Side-chain replacements in a minibinder directed at a bacterial polyketide cyclase

The target is a bacterial polyketide cyclase.

Target sequence: MMTVLPSKTLSISIERRPEEVYAYVTNPVNFPEWVTSFVKSIRRSGEEWIVETTEAPITLKFVDNNDYGVADHWVTIATGQTILNPMRVVPNGSGCEVVFTAYRQSGVSEESFANDTAMIESDLRTLKRIMEK

Starting minibinder sequence: GIVNVDMVADDRFITARVYDENGNFLKEIKVPNKLGMASLMKALRYLFRYLRELLYSRGVDSAEVRIRYRDVEGKEYENSLRLRIPRRGQ

A model of the two together, with the target as the first chain:
Amino acid sequence: MMTVLPSKTLSISIERRPEEVYAYVTNPVNFPEWVTSFVKSIRRSGEEWIVETTEAPITLKFVDNNDYGVADHWVTIATGQTILNPMRVVPNGSGCEVVFTAYRQSGVSEESFANDTAMIESDLRTLKRIMEK
Amino acid sequence: GIVNVDMVADDRFITARVYDENGNFLKEIKVPNKLGMASLMKALRYLFRYLRELLYSRGVDSAEVRIRYRDVEGKEYENSLRLRIPRRGQ
């Protein structure tokens, strides 16, 4: 059976070279600095990263680093199911645009999803401030 | 130590049953299944709250958690992860 989830694509322009922003966001060590709405701490486990949250732990894995600005990452929950978070860092003039698509998972209310996307937008603004220092 | 968790979803509930490494039953966690990821995430939230309490009560700071899950369509998932809790006063 094929299903399509409701989605919202978020973006922010950053006045910093795309390759610098890409290197920063694809390094999970940096997550606690800018993904402040979700991450308590992060630690490496082999080729994967364990993200400690206030609730259930998750693991994180980026697609291989690449020259196309693809920063997609897989989130694995405790059952072993995986969720893809599409993310891109693309050129915008001499700077870049960071693009993130959020999906409304089954059972999530419209209000809860709006809150989730608002938190992602806030994290993107934090990223912008860090990168533009 | 090792903690084994069997999780099953049907159209009414998501149920997690927790066992120690010797196969002794420890706890059942049951949440209504609203047929979606949110219900599964809620079941996992309650499960890991219990598991952290269990580790704390036993005076250990980590354990291997092995989870088997069967969803409403009969698809099976399996995972293992190390759960850690911070030491008091650290």
């Amino acid at each position: 059976m094929m299903t399509v989830l409701p989605s919202k694509t978020l973006s922010i322009s950053i006045e910093r070279r795309p390759e610098e922003v890409y290197a920063y966001v694809t390094n999970p060590v940096n997550f606690p600095e800018w993904v402040t709405s979700f991450v308590k701490s992060i630690r490496r486990s082999g080729e994967e990263w364990i993200v400690e949250t206030t609730e259930a732990p998750i693991t994180l894995k980026f697609v291989d680093n690449n020259d196309y600005g693809v920063a997609d990452h897989w989130v694995t929950i405790a059952t072993g199911q995986t969720i893809l978070n599409p993310m891109r860092v693309v050129p915008n003039g001499s700077g870049c645009e960071v693009v993130f698509t959020a999906y409304r998972q089954s059972g999530v209310s419209e209000e809860s999803f709006a809150n989730d996307t608002a938190m992602i937008e806030s994290d993107l603004r934090t990223l912008k401030r860090i990168m533009e220092k | 130590g090792i903690v084994n968790v069997d999780m099953v979803a049907d159209d009414r509930f998501i149920t997690a049953r927790v066992y120690d490494e010797n196969g002794n039953f420890l706890k059942e966690i049951k949440v209504p299944n609203k047929l979606g990821m949110a219900s599964l995430m809620k079941a996992l939230r309650y499960l890991f709250r219990y598991l952290r309490e269990l580790l704390y009560s036993r005076g250990v700071d980590s354990a291997e958690v092995r989870i088997r899950y069967r969803d409403v369509e009969g698809k099976e998932y399996e995972n293992s992860l190390r759960l850690r809790i911070p030491r008091r006063g650290q």

Every structure and binding outcome described here is a computational prediction rather than a measurement.

Round 1. In the predictions, Tyr46→Phe, Ser62→Glu and Lys75→Arg together appear to have no effect on binding. None of these binder positions holds a steady contact with the target before or after replacement, which probably explains their tolerance. The starting design remains the current lead.

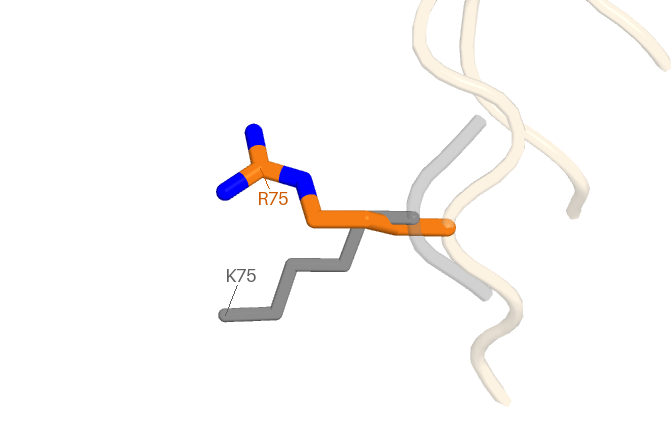
Lys75→Arg, with the old side chain in gray and the new in orange; target residues, blue elsewhere, are too distant to be drawn. Here and below, any dashes link polar atoms that lie close in one sampled model; the text follows the consensus of the predictions, so the two can differ.

Round 2. The Ala38→Thr, Leu81→Lys variant, set against the current lead, is a weaker predicted binder. Binder Leu81, in strand 5, packs against target Pro57 and Ala78, whereas lysine forms a salt bridge with target Glu48. The ion pair may not repay the lost packing, although Thr38 in the binder's helix also gives up a faint contact with target residues 106–108.

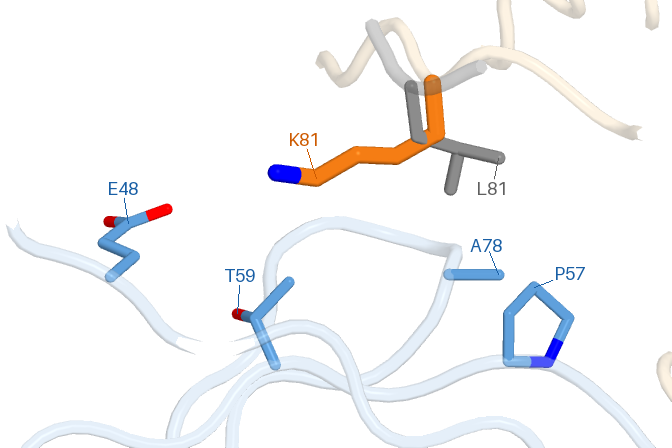
Leu81→Lys with target Glu48, Pro57, Thr59 and Ala78.

Round 3. Predicted binding strength for the Asp11→Glu, Lys75→Arg variant seems level with the current lead. Both replacements conserve charge and neither position engages the target, so neither would be expected to matter. The lead stands.

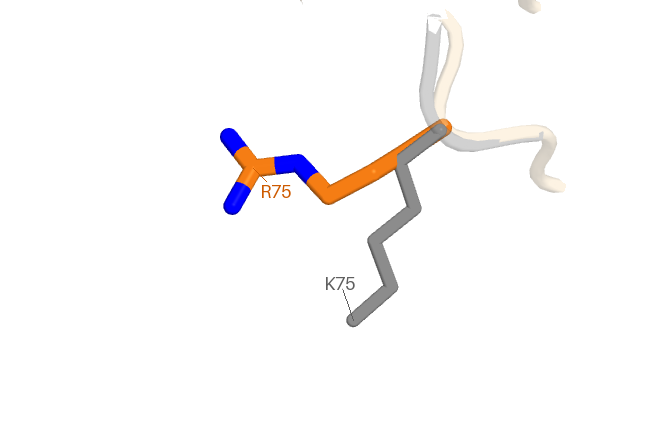
Lys75→Arg, with no target residue near enough to show.

Round 4. The Leu40→Phe, Tyr69→Phe variant is dropped, as it is predicted to bind worse. In binder strand 4, Phe69 preserves the tyrosine's packing against target Thr79 and Gln81. In the helix, Phe40 loses the leucine's contact with target Thr79, suggesting that a ring fits poorly there, though the missing tyrosine hydroxyl could also matter.

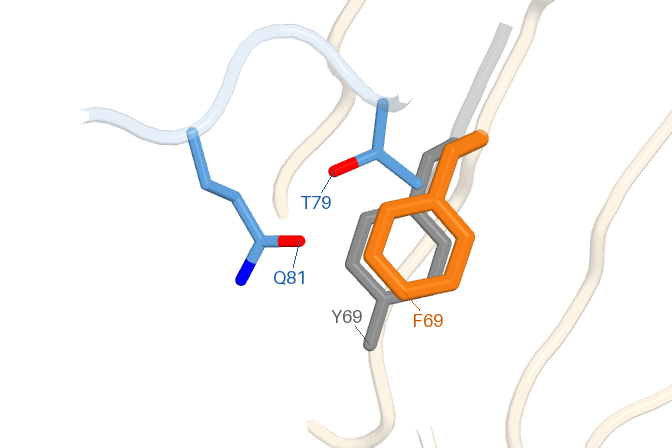
Tyr69→Phe with target Thr79 and Gln81.

Round 5. The Met7→His, Ala38→Tyr, Glu78→Ser form is modelled to grip the target less tightly. Binder Tyr38 gains a backbone hydrogen bond with target Ser106 and rests against Gly107, but target Thr79 loses its packing with binder Ile67 and a light touch from Met7. These mixed changes do not clearly explain the decline.

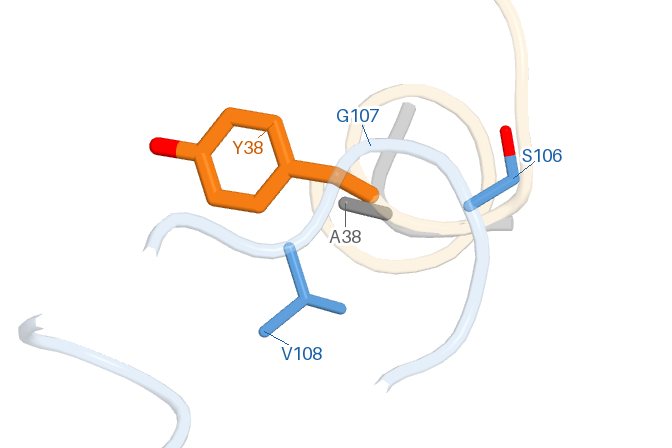
Ala38→Tyr with target Ser106, Gly107 and Val108.

Round 6. Gly36→Asn, Met37→Thr and Leu44→Asn together appear to impair predicted binding. Binder Met37 packs against target Gln105 and shares a backbone hydrogen bond with Ser106, while binder Leu44 covers target Ala78 and Thr79. Their polar successors only graze these residues, so thinner packing along the helix is a plausible cause.

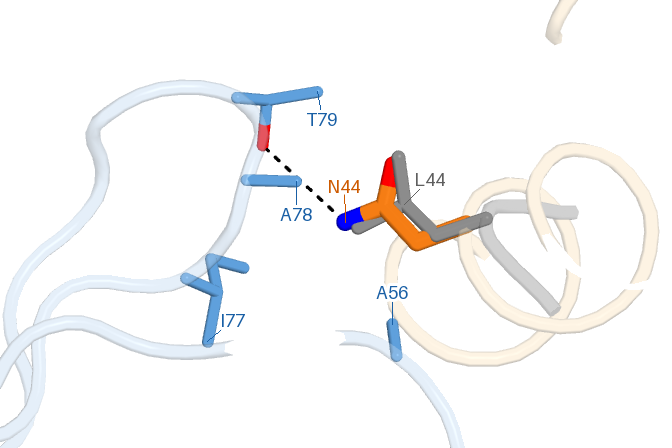
Leu44→Asn with target Ala56, Ile77, Ala78 and Thr79.

Round 7. The Leu40→Ser, Tyr77→Gln variant, compared with the current lead, is computed to be a weaker binder. Binder Ser40 still meets target Thr79 and adds a hydrogen bond to Gln81, but binder Gln77 loses the aromatic packing against that same glutamine. The pose shifts, and target Ala78 loses its contacts with binder Phe48 and, through its backbone, Asn79, probably outweighing the new bond.

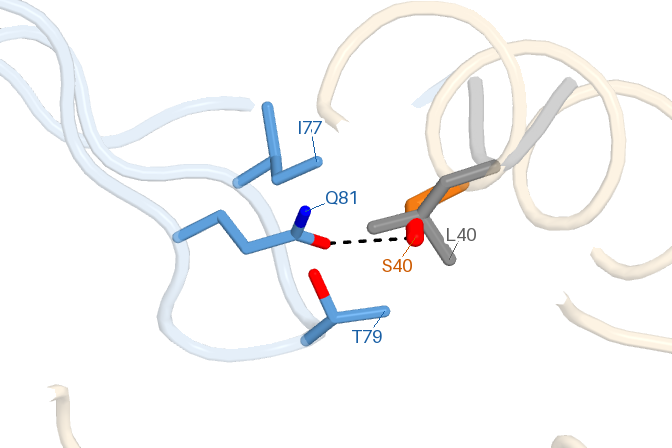
Leu40→Ser with target Ile77, Thr79 and Gln81.

Round 8. Computed binding strength for the Ala38→Glu, Leu40→Gln variant seems on a par with the current lead. Binder Glu38 lies against target Val108 and hydrogen-bonds to Ser109 and Ser112, while binder Gln40 exchanges packing for hydrogen bonds to target Thr79 and Gln81. The cost of stripping water from polar groups may cancel these gains, and neither replacement is kept.

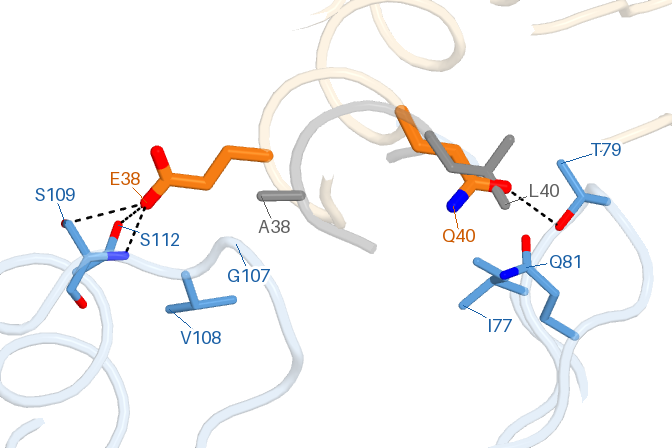
Ala38→Glu and Leu40→Gln with target residues including Thr79, Gln81, Val108, Ser109 and Ser112.

Round 9. The Gly1→Met, Lys75→Arg, Leu81→Glu variant is kept, as it is predicted to bind far better, and all three replacements enter the current lead. Binder Glu81 stays against target Ala78 but leaves Pro57, and binder Phe48 and Arg52 release target residues 55–57. Meanwhile, the backbones of binder loop residues Lys34 and Leu35 gain hydrogen bonds to target Ser112, and Leu35 settles against target Ser109. This redistribution probably underlies the gain. Since binder Met1 makes no steady contact and Lys75→Arg has appeared in two neutral variants, Leu81→Glu is the likeliest trigger, although it is never tested alone.

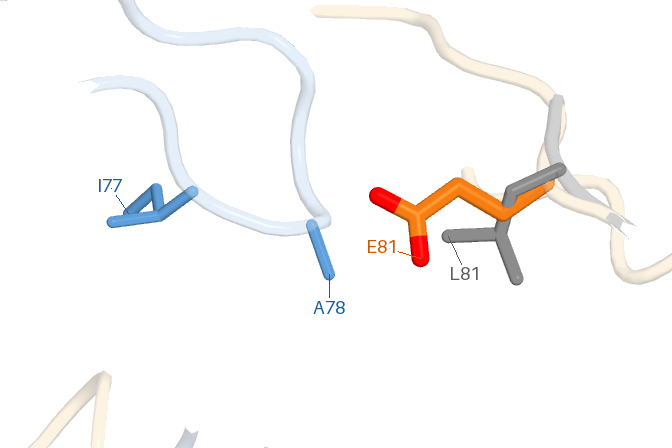
Leu81→Glu with target Ile77 and Ala78, the old binder superimposed on the new pose.

Round 10. The Lys42→Tyr, Leu44→Ile form is expected to grip the target far less tightly. Binder Ile44 keeps the leucine's partners, but Tyr42 loses the lysine's contact with target Glu55. The pose shifts, and the binder's Lys34–Leu35 loop loses its bonds to target Ser109 and Ser112. Either removing a positive charge beside the glutamate or placing a β-branched residue in the helix could be responsible.

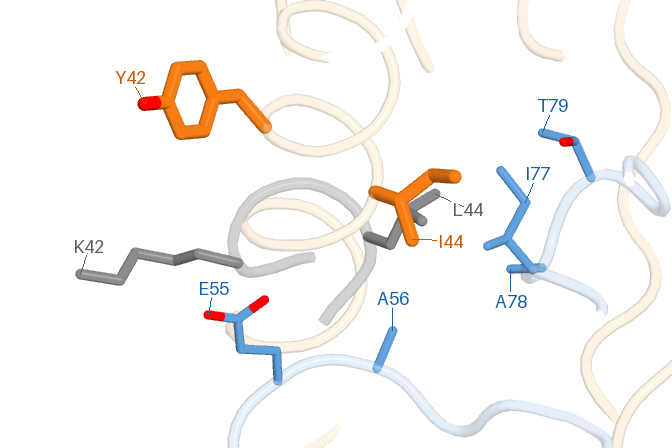
Leu44→Ile and Lys42→Tyr with target Glu55, Ala56, Ile77, Ala78 and Thr79.

Round 11. Gly36→Phe, Ala38→Arg and Arg45→Asn together appear to impair predicted binding severely. Binder Phe36 gains packing against target Gly107 and Val108, and binder Arg38 pairs with target Asp116. However, binder position 45 loses its salt bridge to target Glu55, and the loop's bonds to target Ser109 and Ser112 again disappear. The new contacts seem poor substitutes for the old.

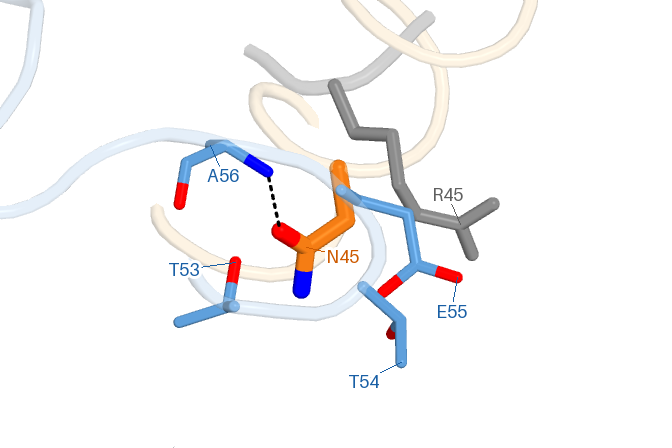
Arg45→Asn with target Thr53, Thr54, Glu55 and Ala56.

Round 12. The Lys34→Glu, Met37→Ile, Phe48→Ser variant, set against the current lead, is an equivalent binder in the predictions and is not adopted. The three positions lose or loosen their contacts with target Ser112, Val108 and Ala78, respectively, while binder Ile67 and Tyr77 gain packing against target Thr79. Either this compensates or the lost contacts contribute little.

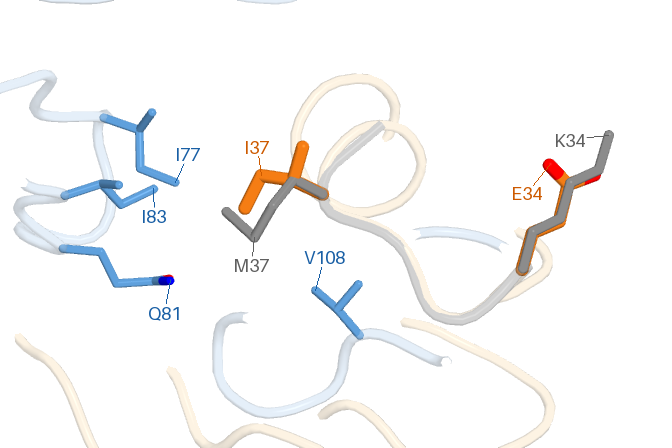
Met37→Ile and Lys34→Glu with target Ile77, Gln81, Ile83 and Val108.

Round 13. Predicted binding strength for the Asp11→Glu, Glu73→Asp variant seems higher than for the current lead, and both replacements are carried forward. In a binder loop, Asp73 retains the hydrogen bond to target Ser106 and trades the glutamate's packing for a hydrogen bond to the backbone of target Gly107. Binder position 11 has no steady contact, so better placement of the shorter carboxylate is the more likely explanation.

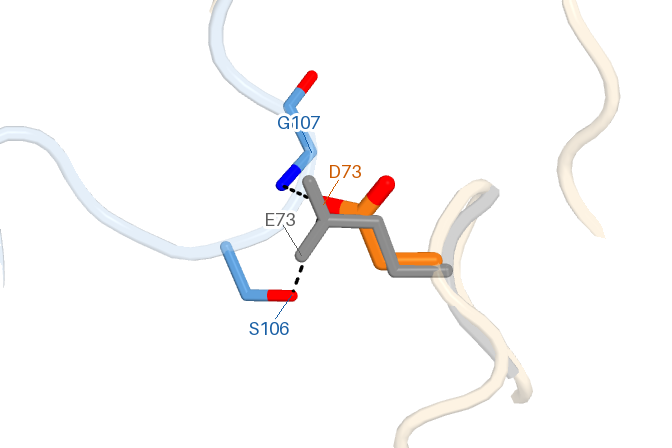
Glu73→Asp with target Ser106 and Gly107.

Round 14. The Leu35→Val, Met41→Glu variant is discarded, with far worse predicted binding. Binder Met41 lies against target Phe38, Glu55 and Ala56, whereas glutamate makes no lasting contact, perhaps because this partly nonpolar, partly acidic patch disfavors a negative charge. Binder Val35 also loses the leucine's bonds to target Ser109 and Ser112, and the pose shifts.

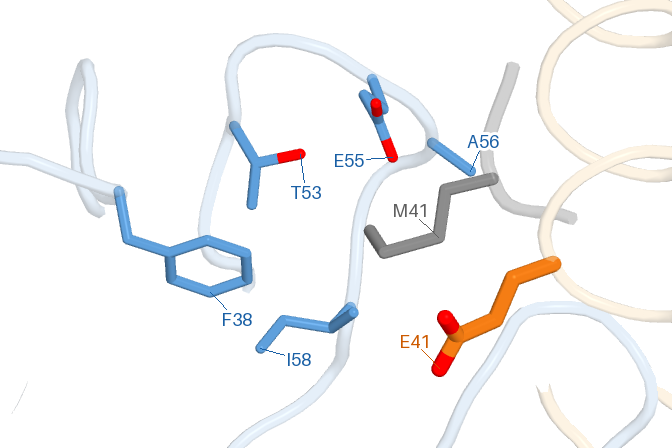
Met41→Glu with target Phe38, Thr53, Glu55, Ala56 and Ile58.

Round 15. The Gly36→Ile, Asn79→Ser form is predicted to hold the target far less tightly. It cannot be placed reliably, so its contacts are unknown. In the lead, binder Asn79 hydrogen-bonds to the backbone of target Ala78 and packs against Thr79 and Gly80. Serine may be too short for this role, and isoleucine may restrict a loop shape that glycine permits.

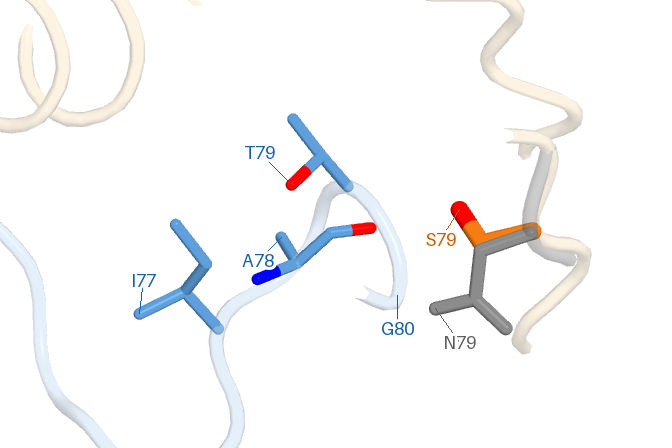
Asn79→Ser with target Ile77, Ala78, Thr79 and Gly80, the variant superimposed on the earlier pose.

Round 16. Leu35→Asp, Arg75→Lys and Glu78→Ser together appear to weaken computed binding greatly. Binder Asp35 still packs against and hydrogen-bonds to target Ser109, but the backbone-to-backbone pairing is gone, as are the loop's bonds to target Ser112. Binder Met41 and Lys42 also leave target Ala56 and Glu55, respectively. Side-chain hydrogen bonds apparently do not make up for the original arrangement.

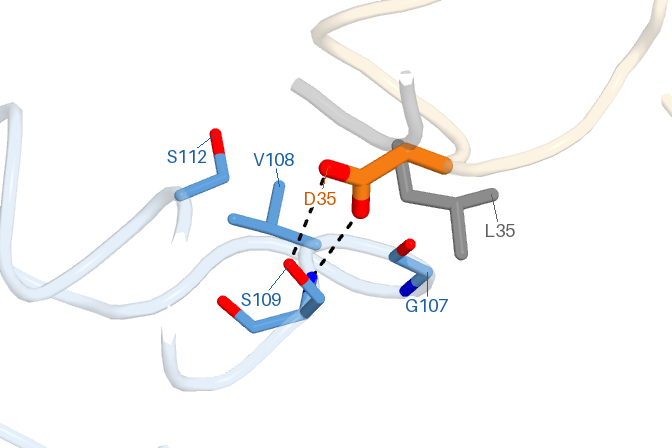
Leu35→Asp with target Gly107, Val108, Ser109 and Ser112.

Round 17. The Lys34→Tyr, Leu35→Ser, Met41→Tyr variant, beside the current lead, is a far weaker predicted binder. The loop releases target Ser109 and Ser112, and in the shifted pose binder Tyr41 merely brushes target Ile77, Ile83 and Gln105. A rigid ring may not fit where flexible methionine does, although the loop replacements could equally account for the loss.

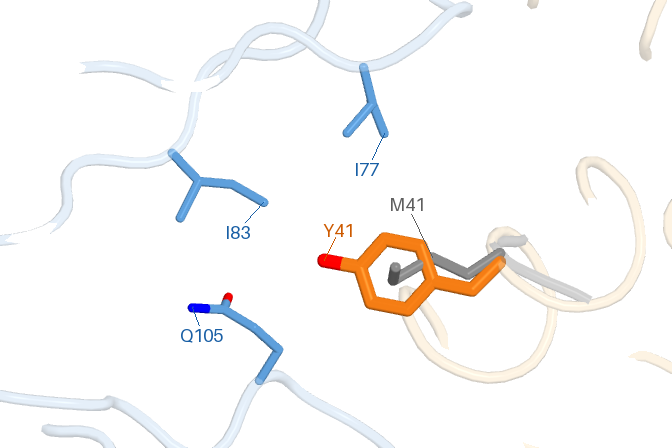
Met41→Tyr with target Ile77, Ile83 and Gln105, the old binder superimposed on the new pose.

Round 18. Modelled binding strength for the Leu35→Glu, Arg45→Lys, Glu78→Val variant seems far lower than for the current lead. Binder Glu35 rests on target Gly107 instead of bonding to Ser109 and Ser112. Binder Lys45 touches target Glu55 without forming the salt bridge, suggesting that arginine's reach and geometry matter beyond its charge.

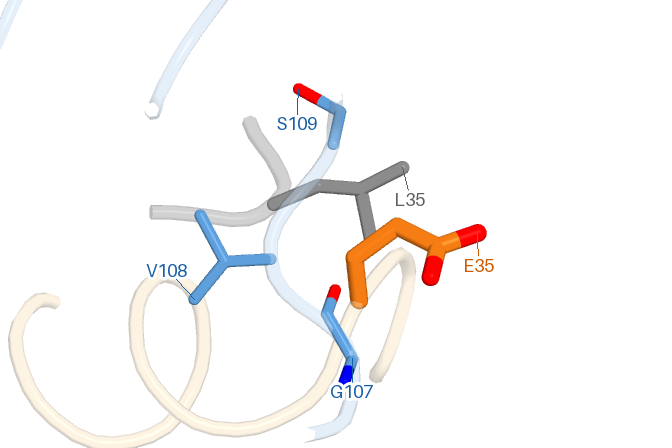
Leu35→Glu with target Gly107, Val108 and Ser109.

Round 19. The Lys42→Asn, Arg45→Tyr, Glu78→His variant is dropped, as it is expected to bind worse. Target Glu55 loses its salt bridge and its packing with binder positions 41 and 42, although binder Tyr45 and Phe48 now lie against it. Aromatic contact seems to serve this acidic residue less well than positive neighbors do.

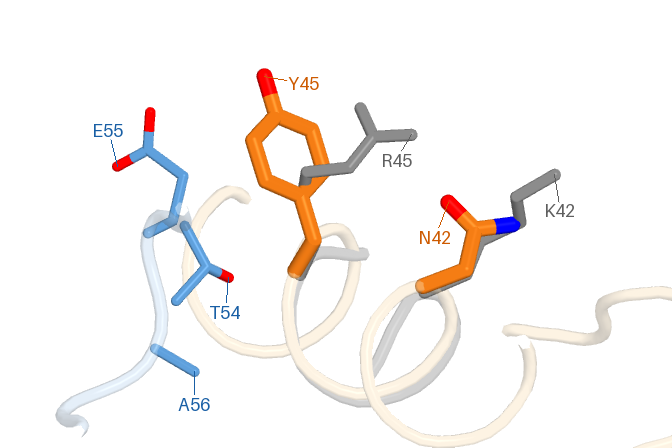
Arg45→Tyr and Lys42→Asn with target Thr54, Glu55 and Ala56.

The best design is the lead from round 13, carrying Gly1→Met, Asp11→Glu, Glu73→Asp, Lys75→Arg and Leu81→Glu. It is predicted to bind far better than the starting design, and its interface is modelled with confidence.

Final sequence: MIVNVDMVADERFITARVYDENGNFLKEIKVPNKLGMASLMKALRYLFRYLRELLYSRGVDSAEVRIRYRDVDGREYENSERLRIPRRGQ

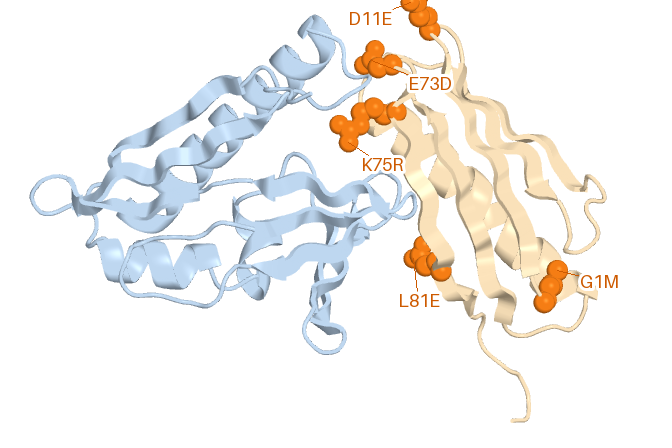
The final complex, with the target in pale blue, the binder in pale orange and side chains that differ from the start as orange spheres.

The predictions favor a binder that holds target residues 106–112 with two loops. In one, Leu35 pairs its backbone with target Ser109 and bonds to Ser112, with a flexible Gly36 next in the binder chain. In the other, a short acidic Asp73 bonds to target Ser106 and Gly107. Along the helix, they favor flexible, nonpolar Met41 against target Phe38 and Ala56, and positive Lys42 and Arg45 beside target Glu55. Target residues 77–81 are best met by the binder's aliphatic Leu40 and Leu44, aromatic Tyr69 and Tyr77, and hydrogen-bonding Asn79. Binder Glu81 accompanies the largest gain, though it holds no steady contact in the final model.

Because the replacements come in groups, these preferences remain inferences. The predictions argue against replacing binder Leu35 or Gly36, putting an acidic or aromatic residue at position 41, removing the positive side chains near target Glu55, or adding contacts at the expense of the backbone pairing with target Ser109.